Changes to a nanobody modelled against an ACT domain-containing protein

The target is an ACT domain-containing protein from the Telluria group: MPIPAPPRYSGSMELHEKIFRLRVERDVATATMETVLAVLRRGGLGLHSLSMAPGRHGVDVHVRVQADAPEPLLLCRLRLCNIIGVLKIRELPSAPDRRT

The starting nanobody, numbered sequentially along its chain, is: QVQLVESGGGLVQAGGSLRLSCAASGSTFPFFLMGWYRQAPGKQRDFLAVIDINGNTEYADSVKGRFTISRDNAKNTAYLQMNSLKVEDTAVYYCAAAYPGETTLRYWGQGTQVTVSS

The two are predicted to dock like this:
Amino acid sequence: MPIPAPPRYSGSMELHEKIFRLRVERDVATATMETVLAVLRRGGLGLHSLSMAPGRHGVDVHVRVQADAPEPLLLCRLRLCNIIGVLKIRELPSAPDRRT
Amino acid sequence: QVQLVESGGGLVQAGGSLRLSCAASGSTFPFFLMGWYRQAPGKQRDFLAVIDINGNTEYADSVKGRFTISRDNAKNTAYLQMNSLKVEDTAVYYCAAAYPGETTLRYWGQGTQVTVSS
Repeated sequence: MPIPAPPRYSGSMELHEKIFRLRVERDVATATMETVLAVLRRGGLGLHSLSMAPGRHGVDVHVRVQADAPEPLLLCRLRLCNIIGVLKIRELPSAPDRRT
Repeated sequence: QVQLVESGGGLVQAGGSLRLSCAASGSTFPFFLMGWYRQAPGKQRDFLAVIDINGNTEYADSVKGRFTISRDNAKNTAYLQMNSLKVEDTAVYYCAAAYPGETTLRYWGQGTQVTVSS
């Protein structure tokens, strides 16, 4: 019988990373962010950093996530863009992290 | 309950094409995500492609340009068009799916064999 979930690529020496910029609806921002974090947790993604700042038409959120394979990050983007309360999502270039 | 059934596998010569289908039964709502994976004997399962309910797609680099995922939401069915097949594409192909709110691909088919001969 096939394995019910895709394997985690835990043996990889390669770290994959994506930065997503979300625009989140202000009036439901807390509930929306709970869902965002649940997506990350249930997807087995490493949360490197999360920042939020008020914007003119919502809350601007930057989330940097890591995985040891590319598949979880691809699924993550599609899951995030379909969250009610996420008004817009954009993937940013994976530049070297200046904070580390 | 909810079951996914793959079809369209078989034997094909290198350079040929096949179209796989994944039909859902026992489902009253369209899946949020549907995807395709494959596994060759003795190897890890490989991600191939995924499509969301709105038609947004992602592909593994290894099949980009040769494989195309699509879906028919009214039939709750996904398709994988595989062109320019190579012997290395020989594997069991699995369909997987998730509903809204599910963060993993929870539903899996039993697989269909694709064999590419030279």

Every structure and every effect on binding described here is predicted by computation, not measured.

The first round makes E58I + L105V, in the nanobody's CDR2 and CDR3. The starting design has no reliable pose, so neither old residue has an identifiable partner. The variant ranks worse. It too lacks a reliable pose, leaving no contacts to explain the result, and the starting design remains the current lead.

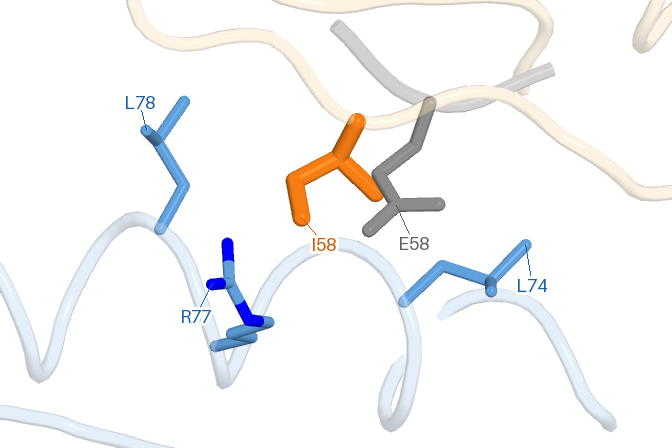
E58I near target Leu74, Arg77 and Leu78; in close-ups, old side chains are gray, new ones orange and target residues blue. Throughout, dashed lines are the polar contacts of just the one model drawn; some don't hold up in repeat predictions, and the text doesn't count them.

Round 2 applies G101A + T103P to CDR3, again with no contacts to go by. The predicted effect is positive, and both changes are kept. A defined pose emerges, in which Ala101 grazes the target's Arg42, while Pro103 packs against that arginine and hydrogen-bonds through its backbone to Arg79. Both substitutions restrict backbone motion, so a stiffer loop may be the reason.

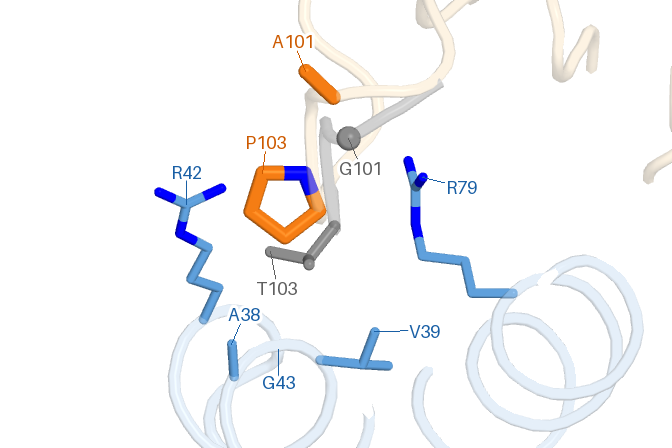
G101A + T103P with target Ala38, Val39, Arg42 and Arg79.

Next comes F32W + P100Y. Phe32, in CDR1, rests on the target's Arg79 and Asn82, and Pro100, in CDR3, brushes Arg79. The result is a large predicted loss. The pose becomes uncertain, perhaps because the larger rings crowd this surface or because CDR3 loses a stiffening proline.

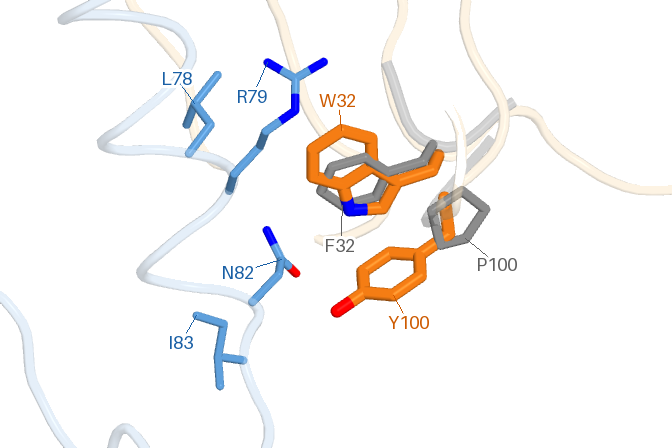
F32W + P100Y with target Leu78, Arg79, Asn82 and Ile83.

In round 4, N56D + Y99L alters two light contacts, those of Asn56 in CDR2 with target Leu78 and of Tyr99 in CDR3 with target Arg79. Predicted affinity is much lower. No dependable pose remains, and such faint original contacts do little to explain why.

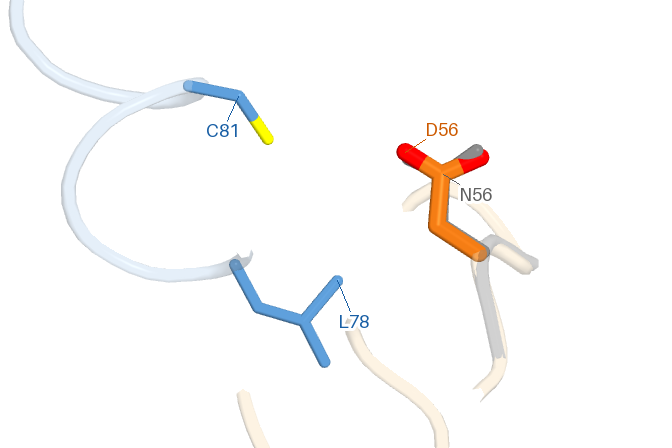
N56D, overlaid on the lead's pose, near target Leu78 and Cys81.

F32Q + N54I replaces the ring lying on target Arg79 and Asn82, together with a CDR2 asparagine that hydrogen-bonds to Asn82. The pair is predicted to be damaging, and the model cannot place the variant with confidence. Isoleucine has no side-chain group to make that bond, although the glutamine may also contribute.

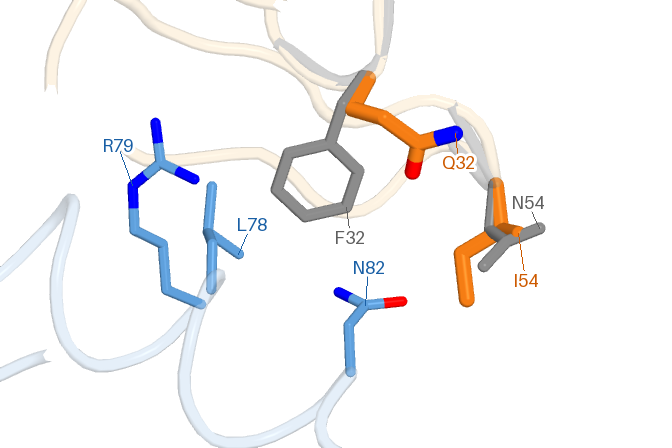
F32Q + N54I, overlaid on the lead's pose, with target Leu78, Arg79 and Asn82.

Round 6 combines D52A + N56D in CDR2. Asp52 lies at the edge of the target's Leu78, Cys81 and Asn82, and Asn56 just reaches Leu78. This variant ranks far better and becomes the current lead. Ala52 has no lasting contact, but Asp56 forms a salt bridge with target Arg77 and packs on Leu78, and the nanobody's Thr57 gains a backbone hydrogen bond to Arg77. The loop's negative charge seems to have moved to where it has a partner. Since N56D also appeared in round 4, that loss may reflect Y99L or the retained Asp52.

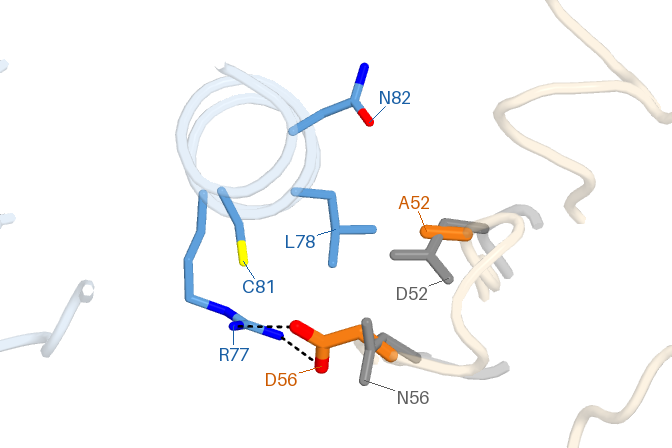
D52A + N56D with target Arg77, Leu78, Cys81 and Asn82.

E58L + Y59L follows in the same loop. Glu58 makes a salt bridge with target Arg77 and packs against it, Leu74 and Leu78, whereas Tyr59 only skims Leu74. The predicted effect is strongly negative, with no trustworthy pose. Leucine could offer hydrophobic packing at position 58 but cannot pair with arginine, which is a plausible cause.

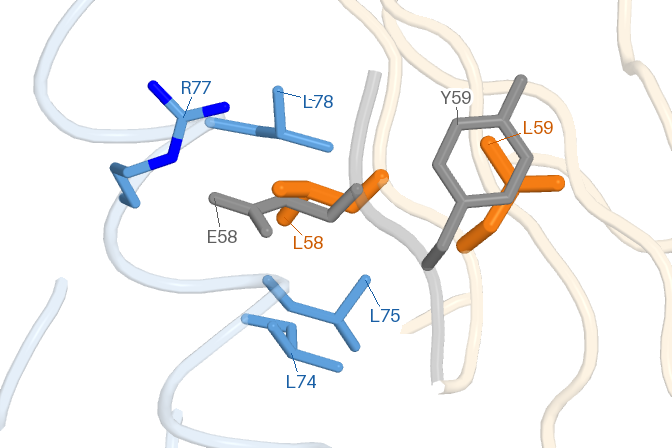
E58L + Y59L with target Leu74, Leu75, Arg77 and Leu78.

Round 8 introduces T57F + A101D. Thr57 holds target Arg77 through its backbone, and Ala101 is in marginal contact with Arg42. There is a predicted gain, and both changes are carried forward. Phe57 and Asp101 make the same contacts as their predecessors, so these do not explain it; a general attraction between aspartate and this arginine-rich face is one possibility.

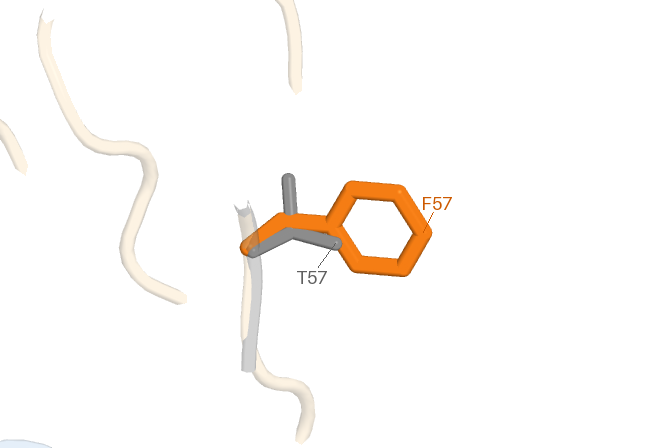
T57F, with no target residue close enough to be drawn.

With E58D + P103R, the changes fall on the glutamate that pairs with target Arg77 and packs on Leu74 and Leu78, and on the proline that meets Arg42 and Arg79. The variant ranks far worse and has no settled pose. Aspartate keeps the charge but may be too short, and an arginine at 103 could be repelled by the target's own.

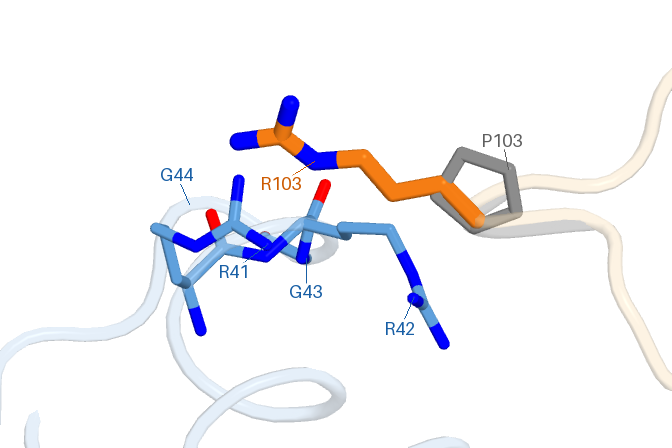
P103R, overlaid on the lead's pose, near target Arg41, Arg42, Gly43 and Gly44.

Round 10 tests E58I + P103Q, replacing the same partners of target Arg77 and Arg42 with neutral residues. Predicted affinity is again much lower, and the pose is unresolved. No positive charge is added this time, which suggests that losing the glutamate, the proline or both is costly in itself.

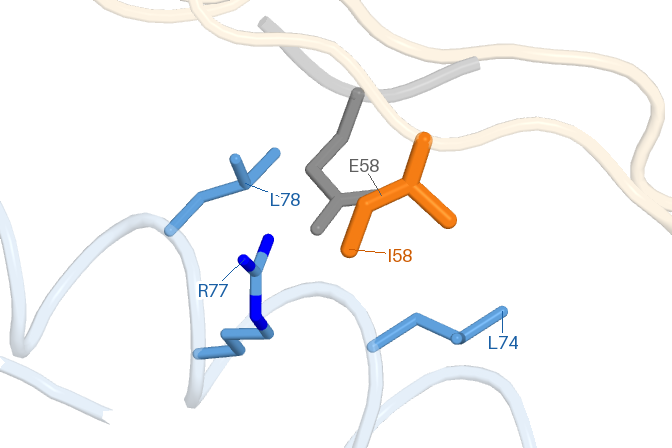
E58I with target Leu74, Arg77 and Leu78.

F32W + D56I enlarges the ring on target Arg79 and Asn82 and replaces the aspartate that engages Arg77 and Leu78. The combination is predicted to be severely damaging. It yields no credible pose. Isoleucine cannot form the salt bridge, and Trp32 has now featured in two large losses, so either could be responsible.

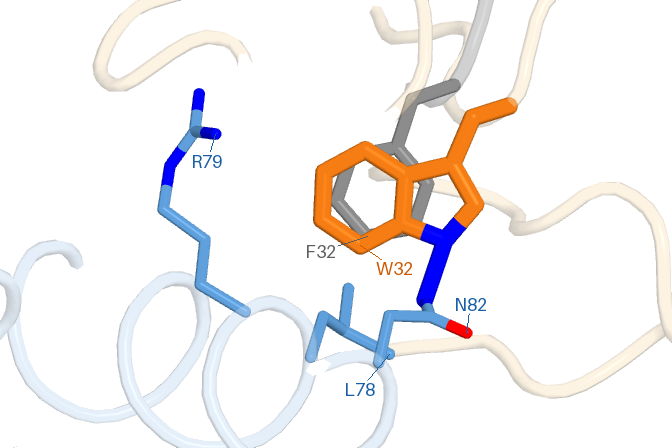
F32W with target Leu78, Arg79 and Asn82.

Round 12 makes T104V + L105F in CDR3, where both old residues lightly touch target Arg79 and Leu105 also reaches Leu75. The predicted effect is negative. Yet both new side chains pack on Leu75, and the backbones of Val104 and Pro100 gain hydrogen bonds to Arg79. The contacts do not account for the loss, and show that a fuller interface need not rank better.

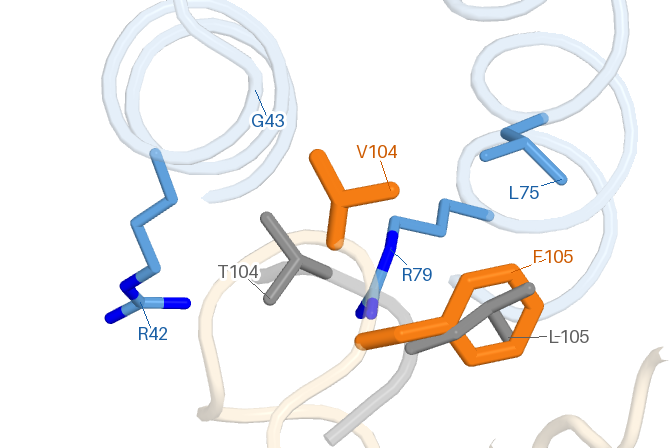
T104V + L105F with target Arg42, Gly43, Leu75 and Arg79.

P103D + T104E puts acids in place of the proline that packs on target Arg42 and bonds to Arg79, and of the threonine that grazes Arg79. This design ranks worse. Asp103 still lies against Arg42, and the backbone bond to Arg79 now comes from Glu104, but neither acid forms a salt bridge. The loop may have given up proline's rigidity for charges that find no partner.

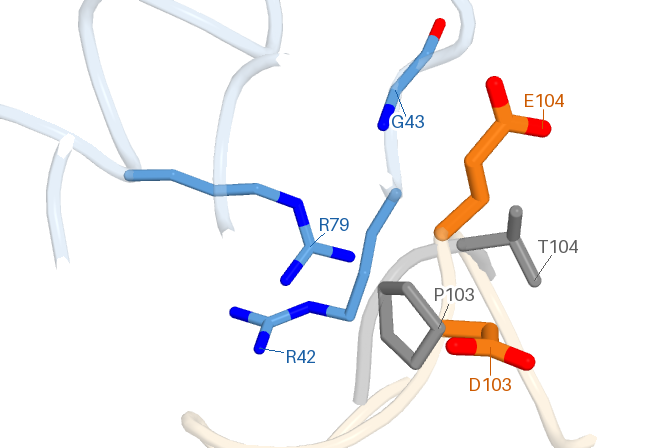
P103D + T104E with target Arg42, Gly43 and Arg79.

Round 14 brings F32G + R106D. Phe32 still lies on target Arg79 and Asn82, while Arg106, in CDR3, has no stable contact. The pair is predicted to be advantageous and gives the new lead. The nanobody shifts, leaving Gly32 only just in reach of Asn82, and Asp106 forms a salt bridge with Arg42. Its Leu33 now packs on target Asn82, its Tyr99 backbone bonds to the same residue, and its Pro100 packs on Ile84; framework Tyr37 and Phe47 let go of target Glu71. Removing the ring may allow this seating and the charge reversal may secure it, but their shares cannot be separated.

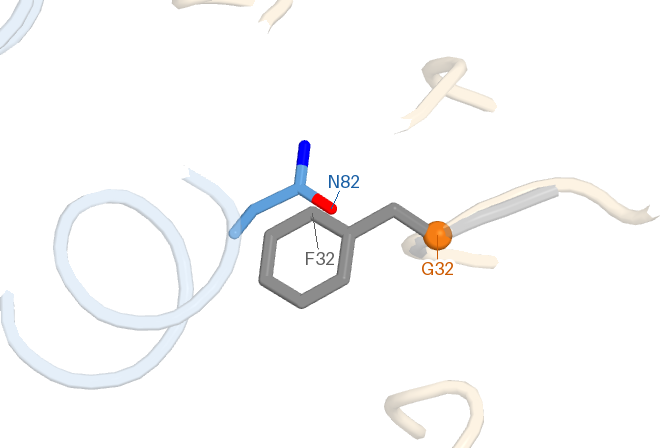
F32G beside target Asn82, with the earlier nanobody overlaid on the new pose.

G32F + D56N restores two starting residues, replacing the glycine that skirts target Asn82 and the aspartate that engages Arg77 and Leu78. A large predicted loss follows. The pose shifts, with Phe32 back on Arg79 and Asn82 and the framework back on Glu71, while Leu33 loses its packing on Arg79 and Asn82. Asn56 merely brushes Leu78 and Cys81, and the Phe57 backbone releases Arg77. Probably the ring displaces Leu33 while the neutral amide weakens the hold of CDR2.

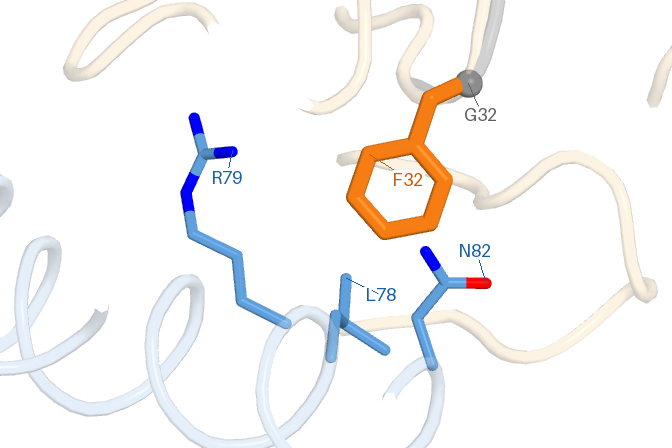
G32F with target Leu78, Arg79 and Asn82, the earlier nanobody overlaid on the new pose.

Round 16 examines G32D + T104I. Gly32 sits just beside target Asn82, and Thr104, in the current lead, both hydrogen-bonds to Arg42 and packs against it. The variant ranks far worse, and its placement is uncertain. There may be no room for aspartate at 32, and isoleucine lacks threonine's hydroxyl; this round alone cannot distinguish the two.

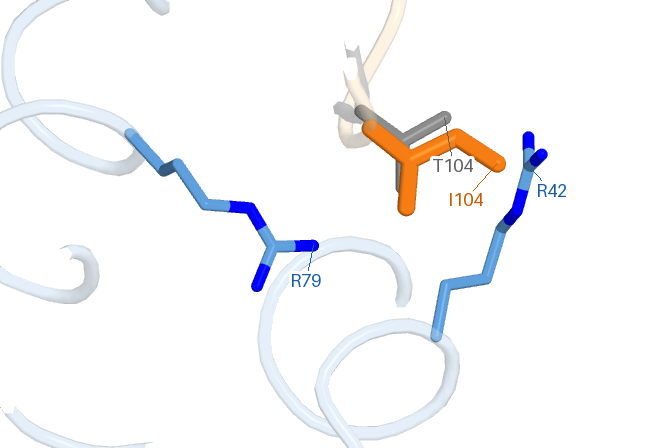
T104I, overlaid on the lead's pose, with target Arg42 and Arg79.

In F57T + P103S, both old residues hydrogen-bond through the backbone, Phe57 to target Arg77 and Pro103 to Arg79, and the proline now also packs on Ala38 and Val39. The predicted effect is strongly negative. Thr57 keeps its bond and Glu58 gains packing on Arg77. Ser103 keeps the packing but not the Arg79 bond, Pro100 leaves target Ile84, and the nanobody's Glu102 loses its backbone bond to Asn82. Losses spread along CDR3 suggest that proline shapes the whole loop, though F57T may share the cost.

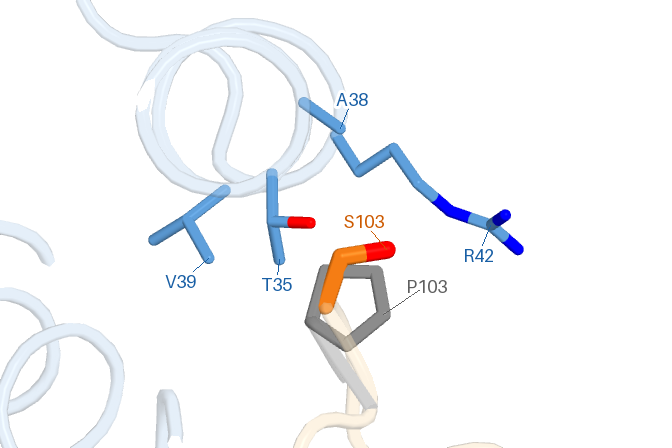
P103S with target Thr35, Ala38, Val39 and Arg42.

Round 18 pairs F57K + T104I, altering the residue whose backbone holds target Arg77 and the threonine that bonds to Arg42. The changes are predicted to be tolerated, ranking about level with the current lead, and are not adopted. Lys57 only brushes Arg77 and Leu78, while Ile104 packs on Arg42 and Arg79 without a hydrogen bond. Added packing may offset the lost bonds. This tolerance also points to G32D as the likelier cause of the loss in round 16.

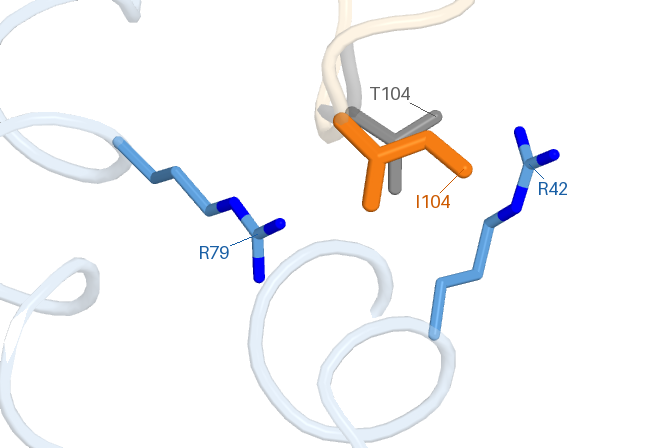
T104I with target Arg42 and Arg79.

The best design overall is that of round 14, carrying F32G + D52A + N56D + T57F + G101D + T103P + R106D. It ranks far better than the start and has a confidently predicted interface. Its sequence is: QVQLVESGGGLVQAGGSLRLSCAASGSTFPFGLMGWYRQAPGKQRDFLAVIAINGDFEYADSVKGRFTISRDNAKNTAYLQMNSLKVEDTAVYYCAAAYPDEPTLDYWGQGTQVTVSS

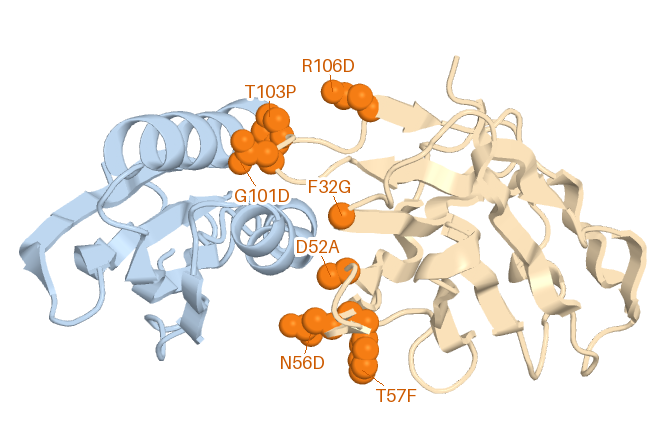
The final complex, with the target pale blue, the nanobody pale orange and side chains that differ from the start as orange spheres.

Against this largely helical site, the predictions favor acidic side chains placed where they can pair with arginine: nanobody Asp56 and Glu58 for target Arg77, and Asp106 for Arg42. Hydrophobic residues cover the surface between, with Phe47 on target Leu74 and Leu75, Val50 on Leu75, and Leu33 on Leu78, Arg79 and Asn82, although these three nanobody positions were never varied. In CDR3 the predictions favor proline at 103, against Ala38 and Val39, in a loop whose backbone bonds to Arg79 and, at positions 99, 101 and 102, to Asn82. Pro100 and Asp101 pack on target Ile84, and Asp101 also bonds to its backbone. Small residues at 32 and 52 accompany the best pose, while 57 and 104 appear to allow some latitude.

The predictions disfavor removing the charge at 56 or 58, shortening Glu58, replacing Pro103, and giving position 32 a bulky or acidic side chain. Extra acids at 103 and 104, or extra hydrophobic packing at 104 and 105, also rank worse. Because every change was made as one of a pair, each of these preferences is an inference about the individual position.